Substitutions in a minibinder against RecX

The target is Regulatory protein RecX, or possibly one domain of it: MKDPLKYAYLLLKFRPRTEKEIRERMKRKGFSDQQIDETIDKLKNQGFLEKEEFLREFILSRMLKPHSRRRIAFELRRFGFDDEEIQSALDSYYNDMDVEENIKNHILRHFSPGTRISRKDLERLINYYKYRGFSTGYIVNLVKSLGFRIH

The starting binder is: DDEEDAEDARDDDDDDDDAALEALAASSLVSGSAVILLSVRLAKLLRRLRIAVYVMKDMRSDGDSDDEVISFAAYILSPR

Modelled complex:
């Protein structure tokens, strides 16, 4: 319980963490600044707080939800990454075709190919993906490209 | 206690990611998403393995008993 390194390992079990995030969580947990600094140094020596590992797993995980490139960039800024780091990582790991295929498959699970999609259902799809960072036009074009007719 | 700390360490974002990955894996989805899902699951497994190695090597030197160290490493390695 009072072991700062044990707590830090618990945080890392679930996903990569940034140094900023580990510091904030440990401070909230009540560890002293000295305990936090020593833990961060040890984690760095163990190779855990690598920016590239965080960026890769974050982007891949968000592609599965899916989130758009733009939404992922916004989320990563809140973790403290600069624009150059974010765009370089997205260029390396974000794949538009995989994300598009995911969205198409999701639509096809809820609607039979070649049938009509009501205006209400289309509006629900648009809003669902708008929160994920996809434009109305993008979603409408995907729906049309799959052969659905809009009423 | 140890259960409270483990639960505290798991946040809502972590739970949402696991649920999303399980839902995707349970579907009949065939695509590049399967490769991405496998890549994410492998990365998580490899990270848990690395933590367990350092737990076995480093936490003993901090005065923990062998039983405590082994138990914590086993917990780290578990998928949940």
């Amino acid at each position: 319980m009072k072991d700062p390194l044990k707590y830090a390992y618990l945080l890392l079990k679930f996903r990569p963490r940034t140094e900023k995030e580990i510091r904030e969580r440990m401070k909230r947990k009540g560890f002293s600044d000295q305990q936090i600094d020593e833990t961060i140094d040890k984690l760095k020596n163990q190779g855990f707080l690598e920016k590239e590992e965080f960026l890769r797993e974050f982007i891949l995980s968000r592609m599965l939800k899916p989130h758009s490139r733009r939404r992922i960039a916004f989320e990563l800024r809140r973790f403290g990454f600069d624009d150059e780091e974010i765009q370089s990582a997205l260029d390396s790991y974000y794949n538009d075709m995989d994300v598009e295929e995911n969205i198409k498959n999701h639509i096809l699970r809820h609607f039979s190919p070649g049938t009509r999609i009501s205006r209400k259902d289309l509006e629900r799809l648009i809003n669902y993906y708008k929160y994920r960072g996809f434009s109305t036009g993008y979603i409408v074009n995907l729906v049309k490209s799959l052969g659905f007719r809009i009423h | 206690d140890d259960e409270e700390d483990a639960e505290d360490a798991r946040d809502d974002d972590d739970d949402d990611d696991d649920a999303a990955l399980e839902a995707l894996a349970a579907s009949s989805l065939v695509s590049g998403s399967a490769v991405i899902l496998l890549s994410v699951r492998l990365a998580k497994l490899l990270r848990r393995l690395r933590i367990a190695v350092y737990v076995m090597k480093d936490m003993r030197s901090d005065g923990d008993s062998d039983d405590e160290v082994i138990s914590f490493a086993a917990y780290i390695l578990s998928p949940r």

All structures and changes in binding described here come from computational prediction, not experiment.

Problem: Do A6V and V40Y damage the interface of the starting binder, which is the first parent sequence?

Solution: No, predicted binding holds. The binder's Val6, like alanine, only grazes the target. Tyr40 extends valine's contact with target Leu60 to Ser61 and Leu64, while binder Lys44 loses its bonds to target Phe14 and Glu57. Gain and loss may cancel, and the parent sequence stays.

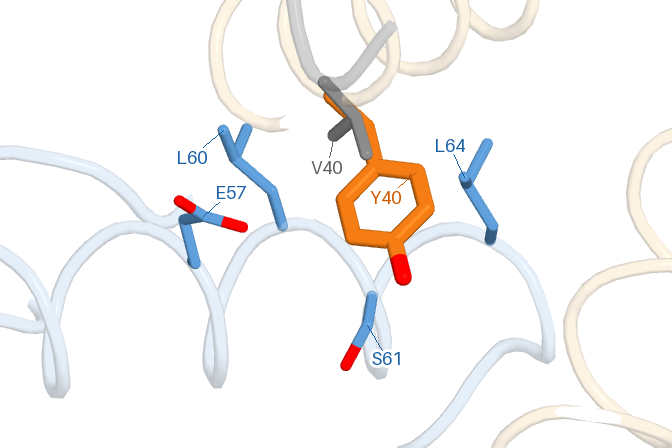
V40Y beside target Leu60, Ser61 and Leu64, with the old side chain gray, the new one orange and target residues blue. Dashes in these pictures mark polar contacts in a single prediction; the text goes by what most predictions agree on, which may be fewer bonds.

Problem: Only variants that improve predicted binding are carried forward. Does D17Y with Y54T qualify?

Solution: It doesn't; predicted binding is flat. The binder's Tyr17 trades a salt bridge with target Arg62 for a hydrogen bond to Ser61. Thr54 keeps tyrosine's contacts with target Gln46 and Phe48 and adds Tyr9, so a ring seems unnecessary there.

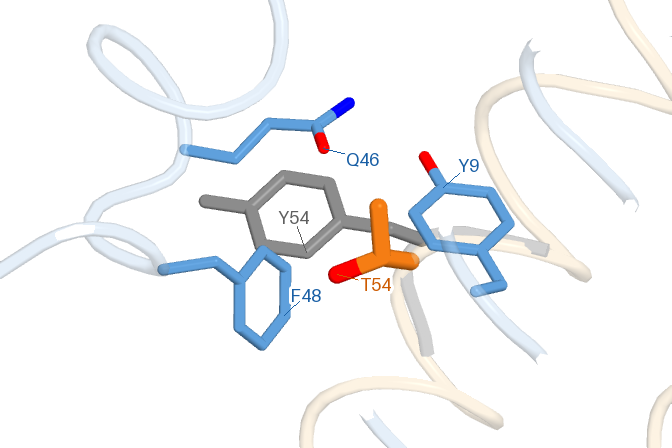
Y54T with target Tyr9, Gln46 and Phe48.

Problem: How does the D17E, I36D variant bind compared with the parent sequence?

Solution: In the model it binds much as the parent does. The binder's Glu17 loses the salt bridge to target Arg62. Asp36 gives up isoleucine's packing against target Leu60, Met63 and Leu64 and sits near the like charge of Asp98. Both look unfavorable, and the contacts do not explain the tolerance.

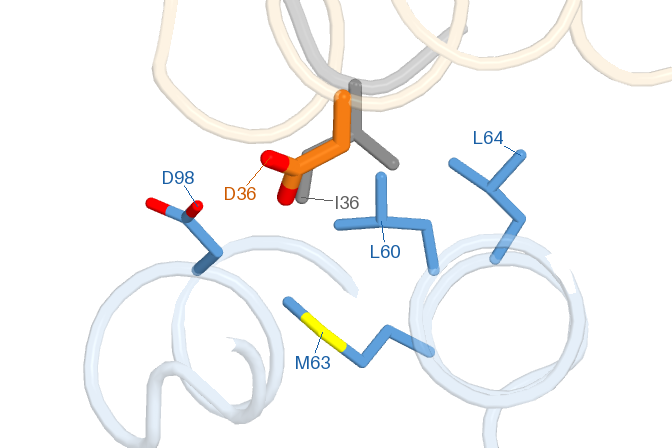
I36D with target Leu60, Met63, Leu64 and Asp98.

Problem: With R10M and D14N, is binding tightened or loosened?

Solution: Neither, by the prediction. Both new binder residues still lie against target Phe14, but neutral Asn14 drops aspartate's salt bridges to target Arg15 and Arg17. Binder Asp11 still pairs with both arginines, which may cushion the loss.

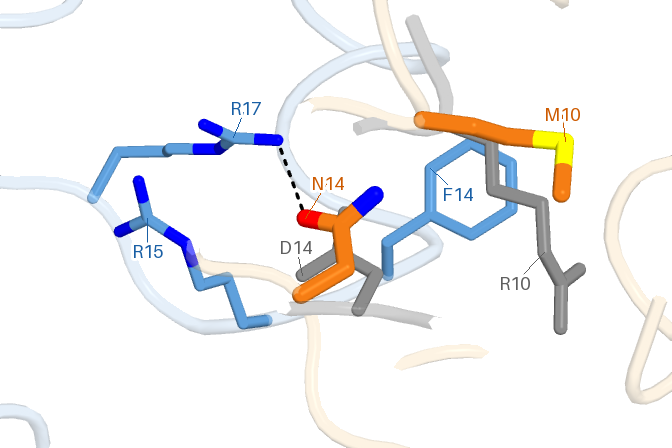
R10M and D14N near target Phe14, Arg15 and Arg17.

Problem: Would D13F, K44R, R47S and D62G together harm the interface?

Solution: No, binding is expected to hold. The binder's Ser47 gives up arginine's hydrogen bond to the target Leu12 backbone and its salt bridge to Glu57, but Arg44 keeps a bridge to Glu57, perhaps covering for it. Phe13 swaps its salt bridges for packing on target Arg15, and Gly62 removes a like charge near target Asp3.

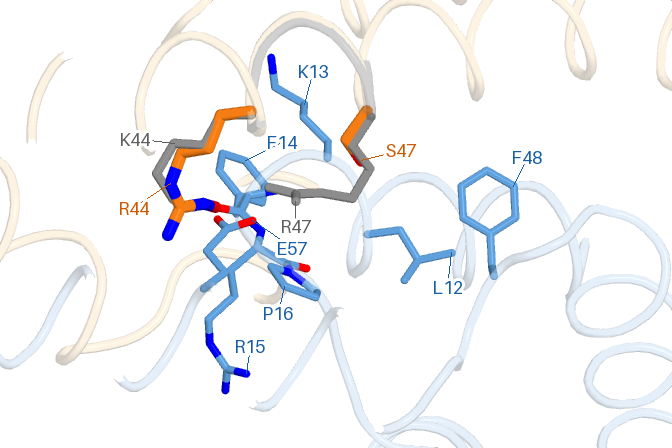
R47S and K44R near target Leu12, Arg15 and Glu57.

Problem: Does the combination of D2N, S31H, K44L and R47F qualify as an improvement?

Solution: It doesn't; computed binding is level. The binder's Asn2 loses a salt bridge to target Lys6, and neither Leu44 nor Phe47 can pair with target Glu57. However, Phe47 rests against target Leu12, Pro16, Phe48 and Glu53, and His31 against Glu101 and Asn105. Added packing may replace the lost charge pairs.

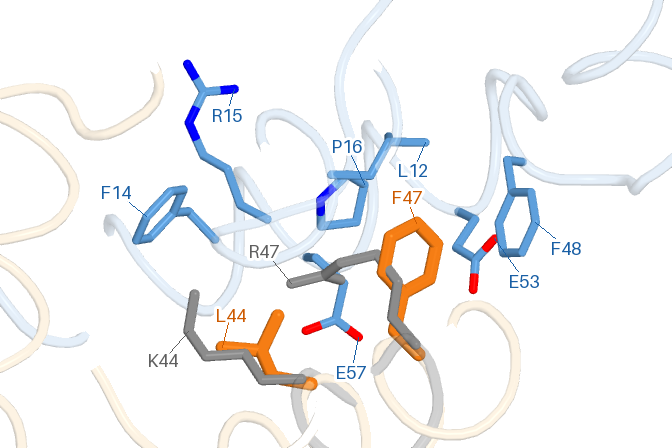
R47F and K44L near target Leu12, Pro16, Phe48 and Glu57.

Problem: How does the A43G, I51V variant compare with the parent sequence?

Solution: It is predicted to bind about equally well. Binder position 43 hardly reaches the target as either alanine or glycine. Val51, one carbon smaller than isoleucine, loses target Leu12 but retains Tyr9 and Phe48, apparently enough of this hydrophobic patch.

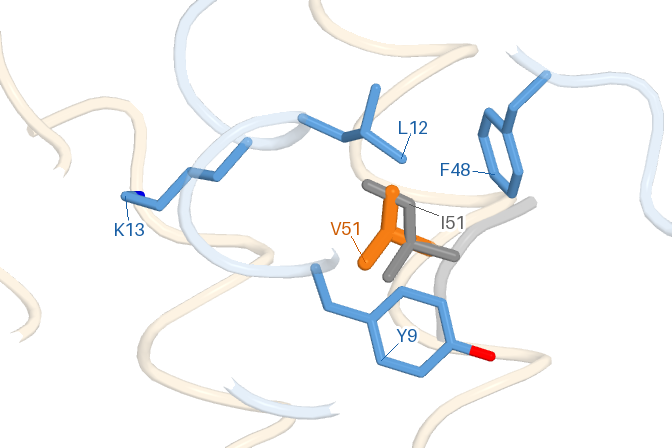
I51V with target Tyr9, Leu12 and Phe48.

Problem: Do L24V and Y75F tighten or loosen binding?

Solution: Seemingly neither, in the model. The binder's Val24 settles against target Leu64, which leucine only brushed. Phe75 loses packing on target Lys13 but keeps Leu10 and the backbone hydrogen bond to Lys13, suggesting that the tyrosine hydroxyl adds little.

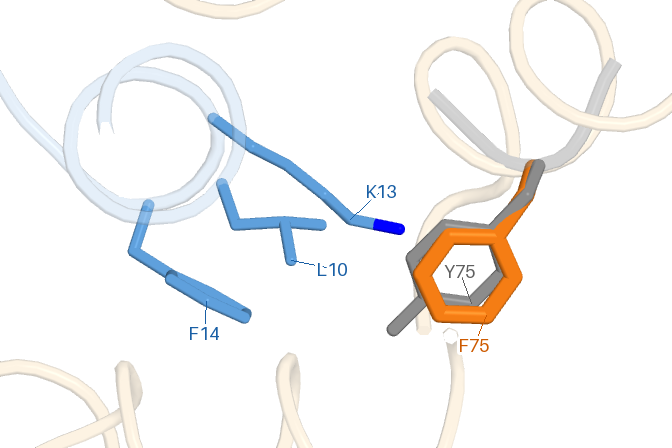
Y75F with target Leu10, Lys13 and Phe14.

Problem: Do V40M, R47I, R50D and I76F damage the interface?

Solution: Yes, predicted binding suffers badly, and the step is discarded. The binder's Met40 and Phe76 each widen their contacts, but Ile47 keeps only target Pro16. Asp50 loses arginine's hydrogen bond to the target Gly47 backbone, most of its contact with Phe48 and its salt bridge to Glu53, whose charge it now shares. Since position 47 has tolerated other replacements, R50D is a plausible cause, though it is not isolated.

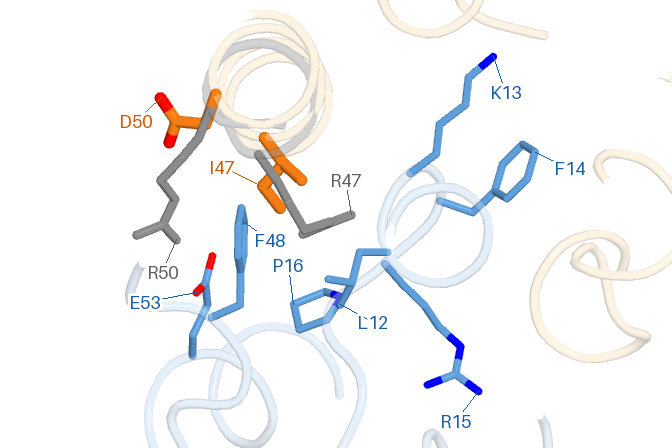
R47I and R50D near target Pro16, Phe48 and Glu53.

Problem: Does K44A with D58H earn a place as an improvement?

Solution: It does; predicted binding goes up, and this becomes the parent sequence. The binder's Ala44 gives up lysine's bonds to target Phe14 and Glu57. His58 exchanges aspartate's hydrogen bond to target Gln46 for one to Asp3, and packs against Asp3 and Leu5. A ring that can donate a hydrogen bond plausibly suits this spot better than an acid, although the two substitutions share the credit.

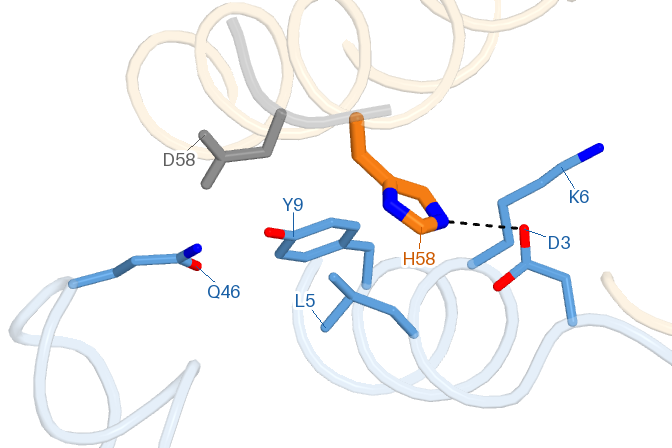
D58H with target Asp3, Leu5 and Gln46.

Problem: How does the I36L, R47A variant bind relative to the new parent sequence?

Solution: It is predicted to bind more weakly and is dropped. The binder's Leu36 keeps target Leu60, Met63 and Leu64, losing only Asp98. Ala47 loses all of arginine's contacts, with target Leu12, Arg15, Pro16 and Glu57. That probably matters more here because there is neither a basic residue at binder position 44 nor a ring at 47 to compensate.

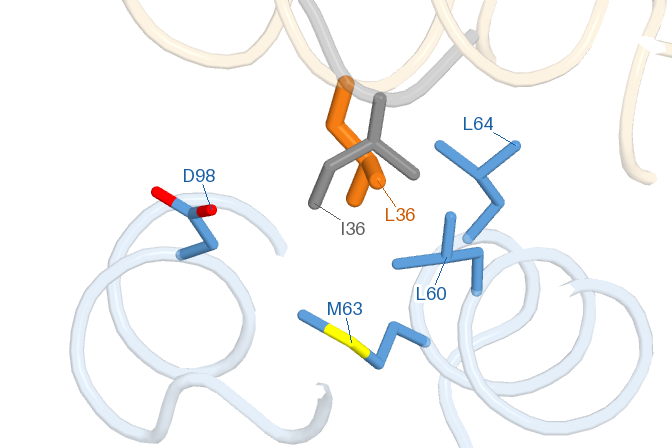
I36L with target Leu60, Met63, Leu64 and Asp98.

Problem: With V35R, S39A, A43S and V55A, is binding tightened or loosened?

Solution: Tightened, according to the prediction, and all four enter the parent sequence. The binder's Ser43 still packs on target Glu57 and adds a hydrogen bond to Arg56, which alanine's side chain cannot make. Arg35 comes just within reach of target Asp98, perhaps adding some attraction. Ala39 remains marginal, and Ala55 keeps valine's contact with target Tyr9. The new hydrogen bond is the clearest gain, but no variant tests it alone.

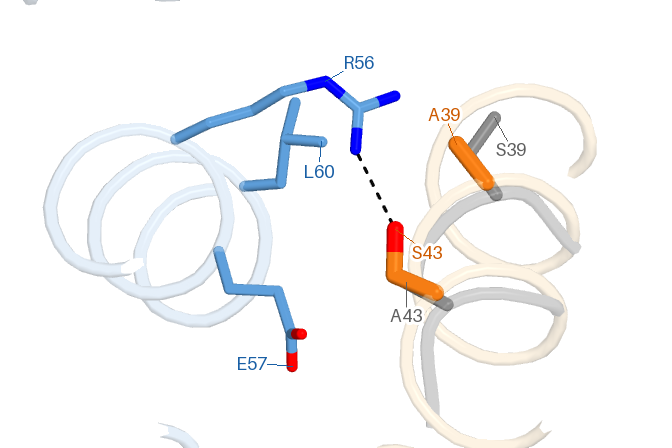
A43S and S39A near target Arg56, Glu57 and Leu60.

Problem: Is the interface damaged by R10S, D17S, L21F and Y75D?

Solution: No, modelled binding holds, and the parent sequence is unchanged. The binder's Ser10 still touches target Phe14, while Ser17 loses salt bridges to Arg62 and Lys65, and Phe21 leaves Leu64. Asp75 trades ring packing on target Leu10 and Lys13 for a salt bridge to Lys13, which may offset those losses.

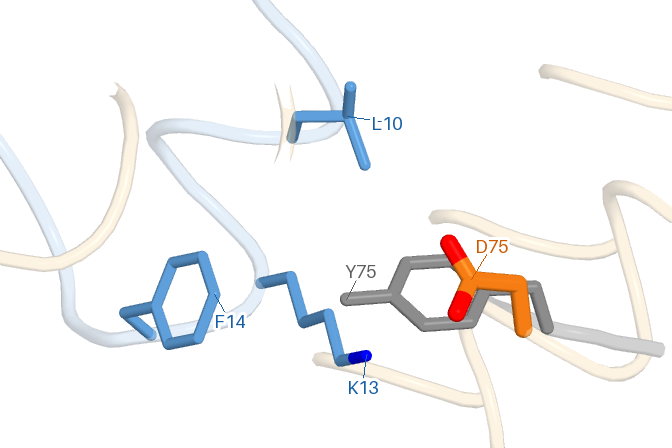
Y75D with target Leu10, Lys13 and Phe14.

Problem: Does S31G with Y54A qualify to be carried forward?

Solution: It doesn't; predicted binding goes down. The binder's Gly31 largely loses serine's contact with target Glu101 and may make its loop more flexible. Ala54 keeps target Tyr9 and Phe48 but no longer reaches Gln46, as both tyrosine and threonine do. Either loss could be responsible.

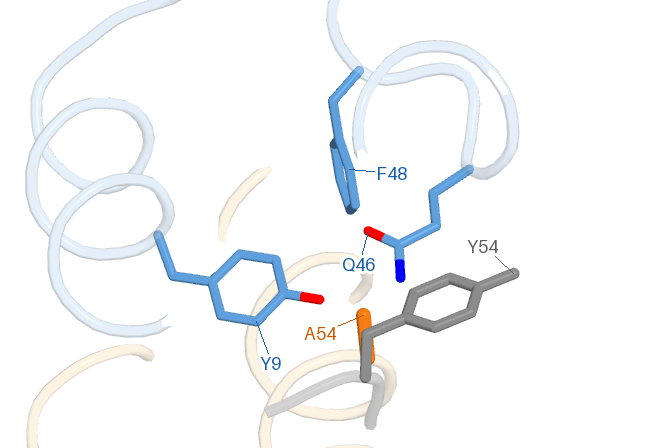
Y54A with target Tyr9, Gln46 and Phe48.

Problem: How does binding by the I36L, R50P variant compare with the parent sequence?

Solution: It is weaker in the model, so the parent stays. The binder's Leu36 retains target Met63 and Leu64 but slips off Leu60 and Asp98. Pro50 still touches target Phe48 but loses the hydrogen bond that arginine makes, in this parent, to the Gln46 backbone. Proline also tends to disrupt a helix, making R50P the likelier cause.

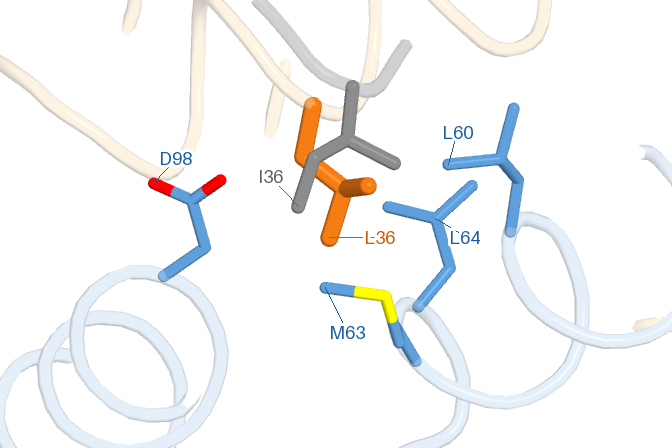
I36L beside target Leu60, Met63, Leu64 and Asp98.

Problem: Do D11W, D14E, R50L and I51Y tighten or loosen binding?

Solution: They loosen it, by the prediction, and are not kept. The binder's Trp11 replaces salt bridges to target Arg15, Arg17 and Arg25 with packing on Arg15, Pro16, Phe58 and Arg62. Glu14 leaves target Phe14, Arg15 and Arg17 for Arg62, and binder Asp8 loses its hydrogen bonds, suggesting that the acidic segment shifts. Leu50 loses the bond to target Gln46, and Tyr51 loses Tyr9. The blame cannot be divided among them.

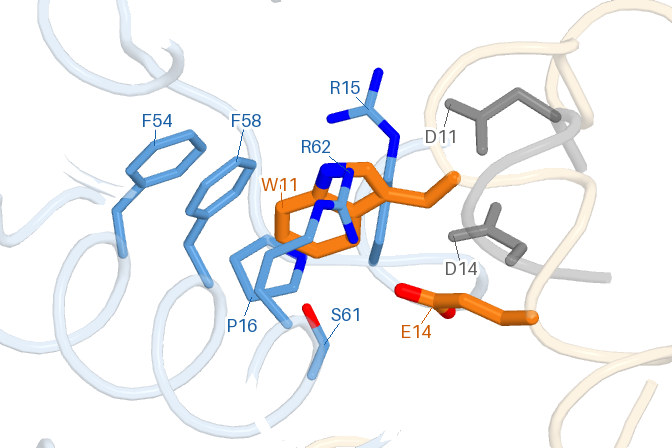
D11W and D14E near target Arg15, Pro16, Phe58 and Arg62, with the old binder laid onto the new pose.

Problem: Would D8V, D17E, F72T and S78P harm the interface?

Solution: Yes, predicted binding falls sharply, and the variant is set aside. The binder's Val8 loses hydrogen bonds to target Tyr7 and Arg25 and a salt bridge to Lys29. Thr72 gives up the ring's packing on target Lys6 and Leu10. Pro78, lacking a backbone NH, loses the hydrogen bond to target Lys13, and binder Tyr75 loses its own. Glu17 still pairs with target Arg62 and was tolerated earlier, so the other three are the likelier causes.

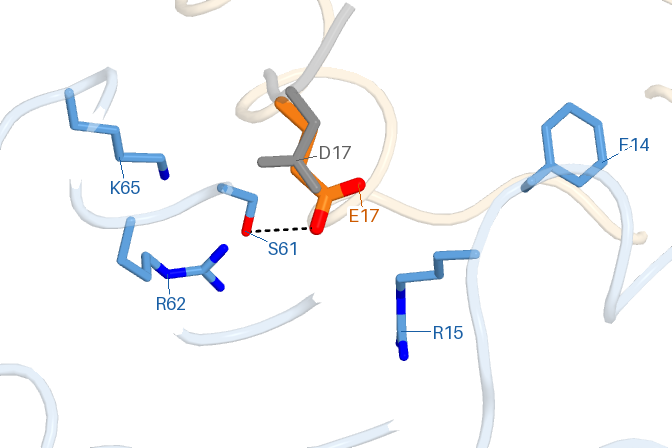
D17E with target Ser61, Arg62 and Lys65.

Problem: Does D13Q with I36L count as an improvement?

Solution: It doesn't; predicted binding is flat, and the parent sequence remains. The binder's Gln13 loses a salt bridge to target Arg15, while Leu36 keeps Leu60, Met63 and Leu64. This tolerance of I36L suggests that R47A and R50P account for the earlier declines in which it took part.

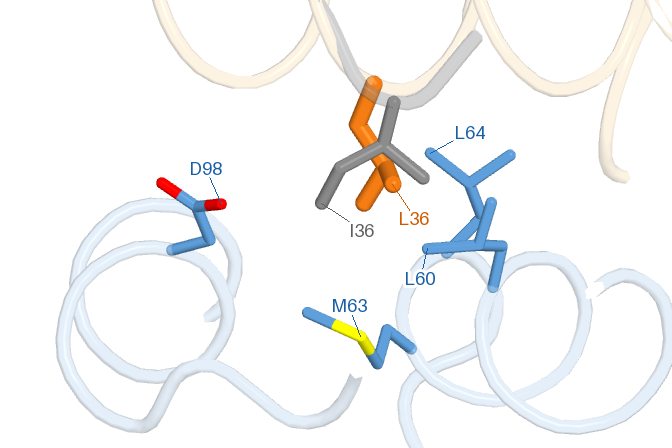
I36L near target Leu60, Met63, Leu64 and Asp98.

The best design carries V35R, S39A, A43S, K44A, V55A and D58H, and is predicted to bind far better than the start, with a confidently modelled interface: DDEEDAEDARDDDDDDDDAALEALAASSLVSGSARILLAVRLSALLRRLRIAVYAMKHMRSDGDSDDEVISFAAYILSPR

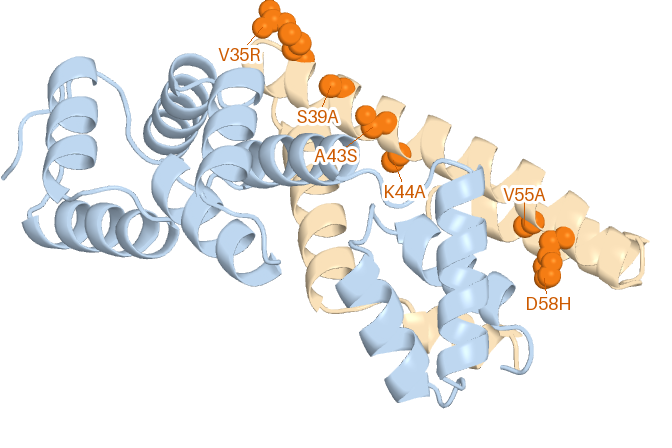
The whole final complex, with the target pale blue, the binder pale orange and side chains that differ from the start as orange spheres.

The predictions favor a binder that brings acidic side chains to the target's basic cluster of Arg15, Arg17, Arg25 and Lys29. Binder Asp8 and Asp11 seem most worth keeping, whereas the charges at 13, 14 and 17 can each be lost. They also favor nonpolar cover for target Tyr9, Leu10 and Phe48, supplied by binder Ile51, Tyr54 and Phe72, with backbone hydrogen bonds to target Lys13 from the binder's tail. The packing of binder Ile36 and Val40 around target Leu60 is more forgiving.

Along the binder's third helix, the favored residues are a small hydrogen-bonding serine at 43, arginine at 47 when 44 is alanine, arginine at 50 and histidine at 58, facing target Asp3. Every variant replacing Arg50 has weaker predicted binding, though none changes it alone. The predictions also argue against alanine at 47 or 54, proline at 50 or 78, and removal of the acids at 8 or 11 or the ring at 72, each judged only in combination with other substitutions.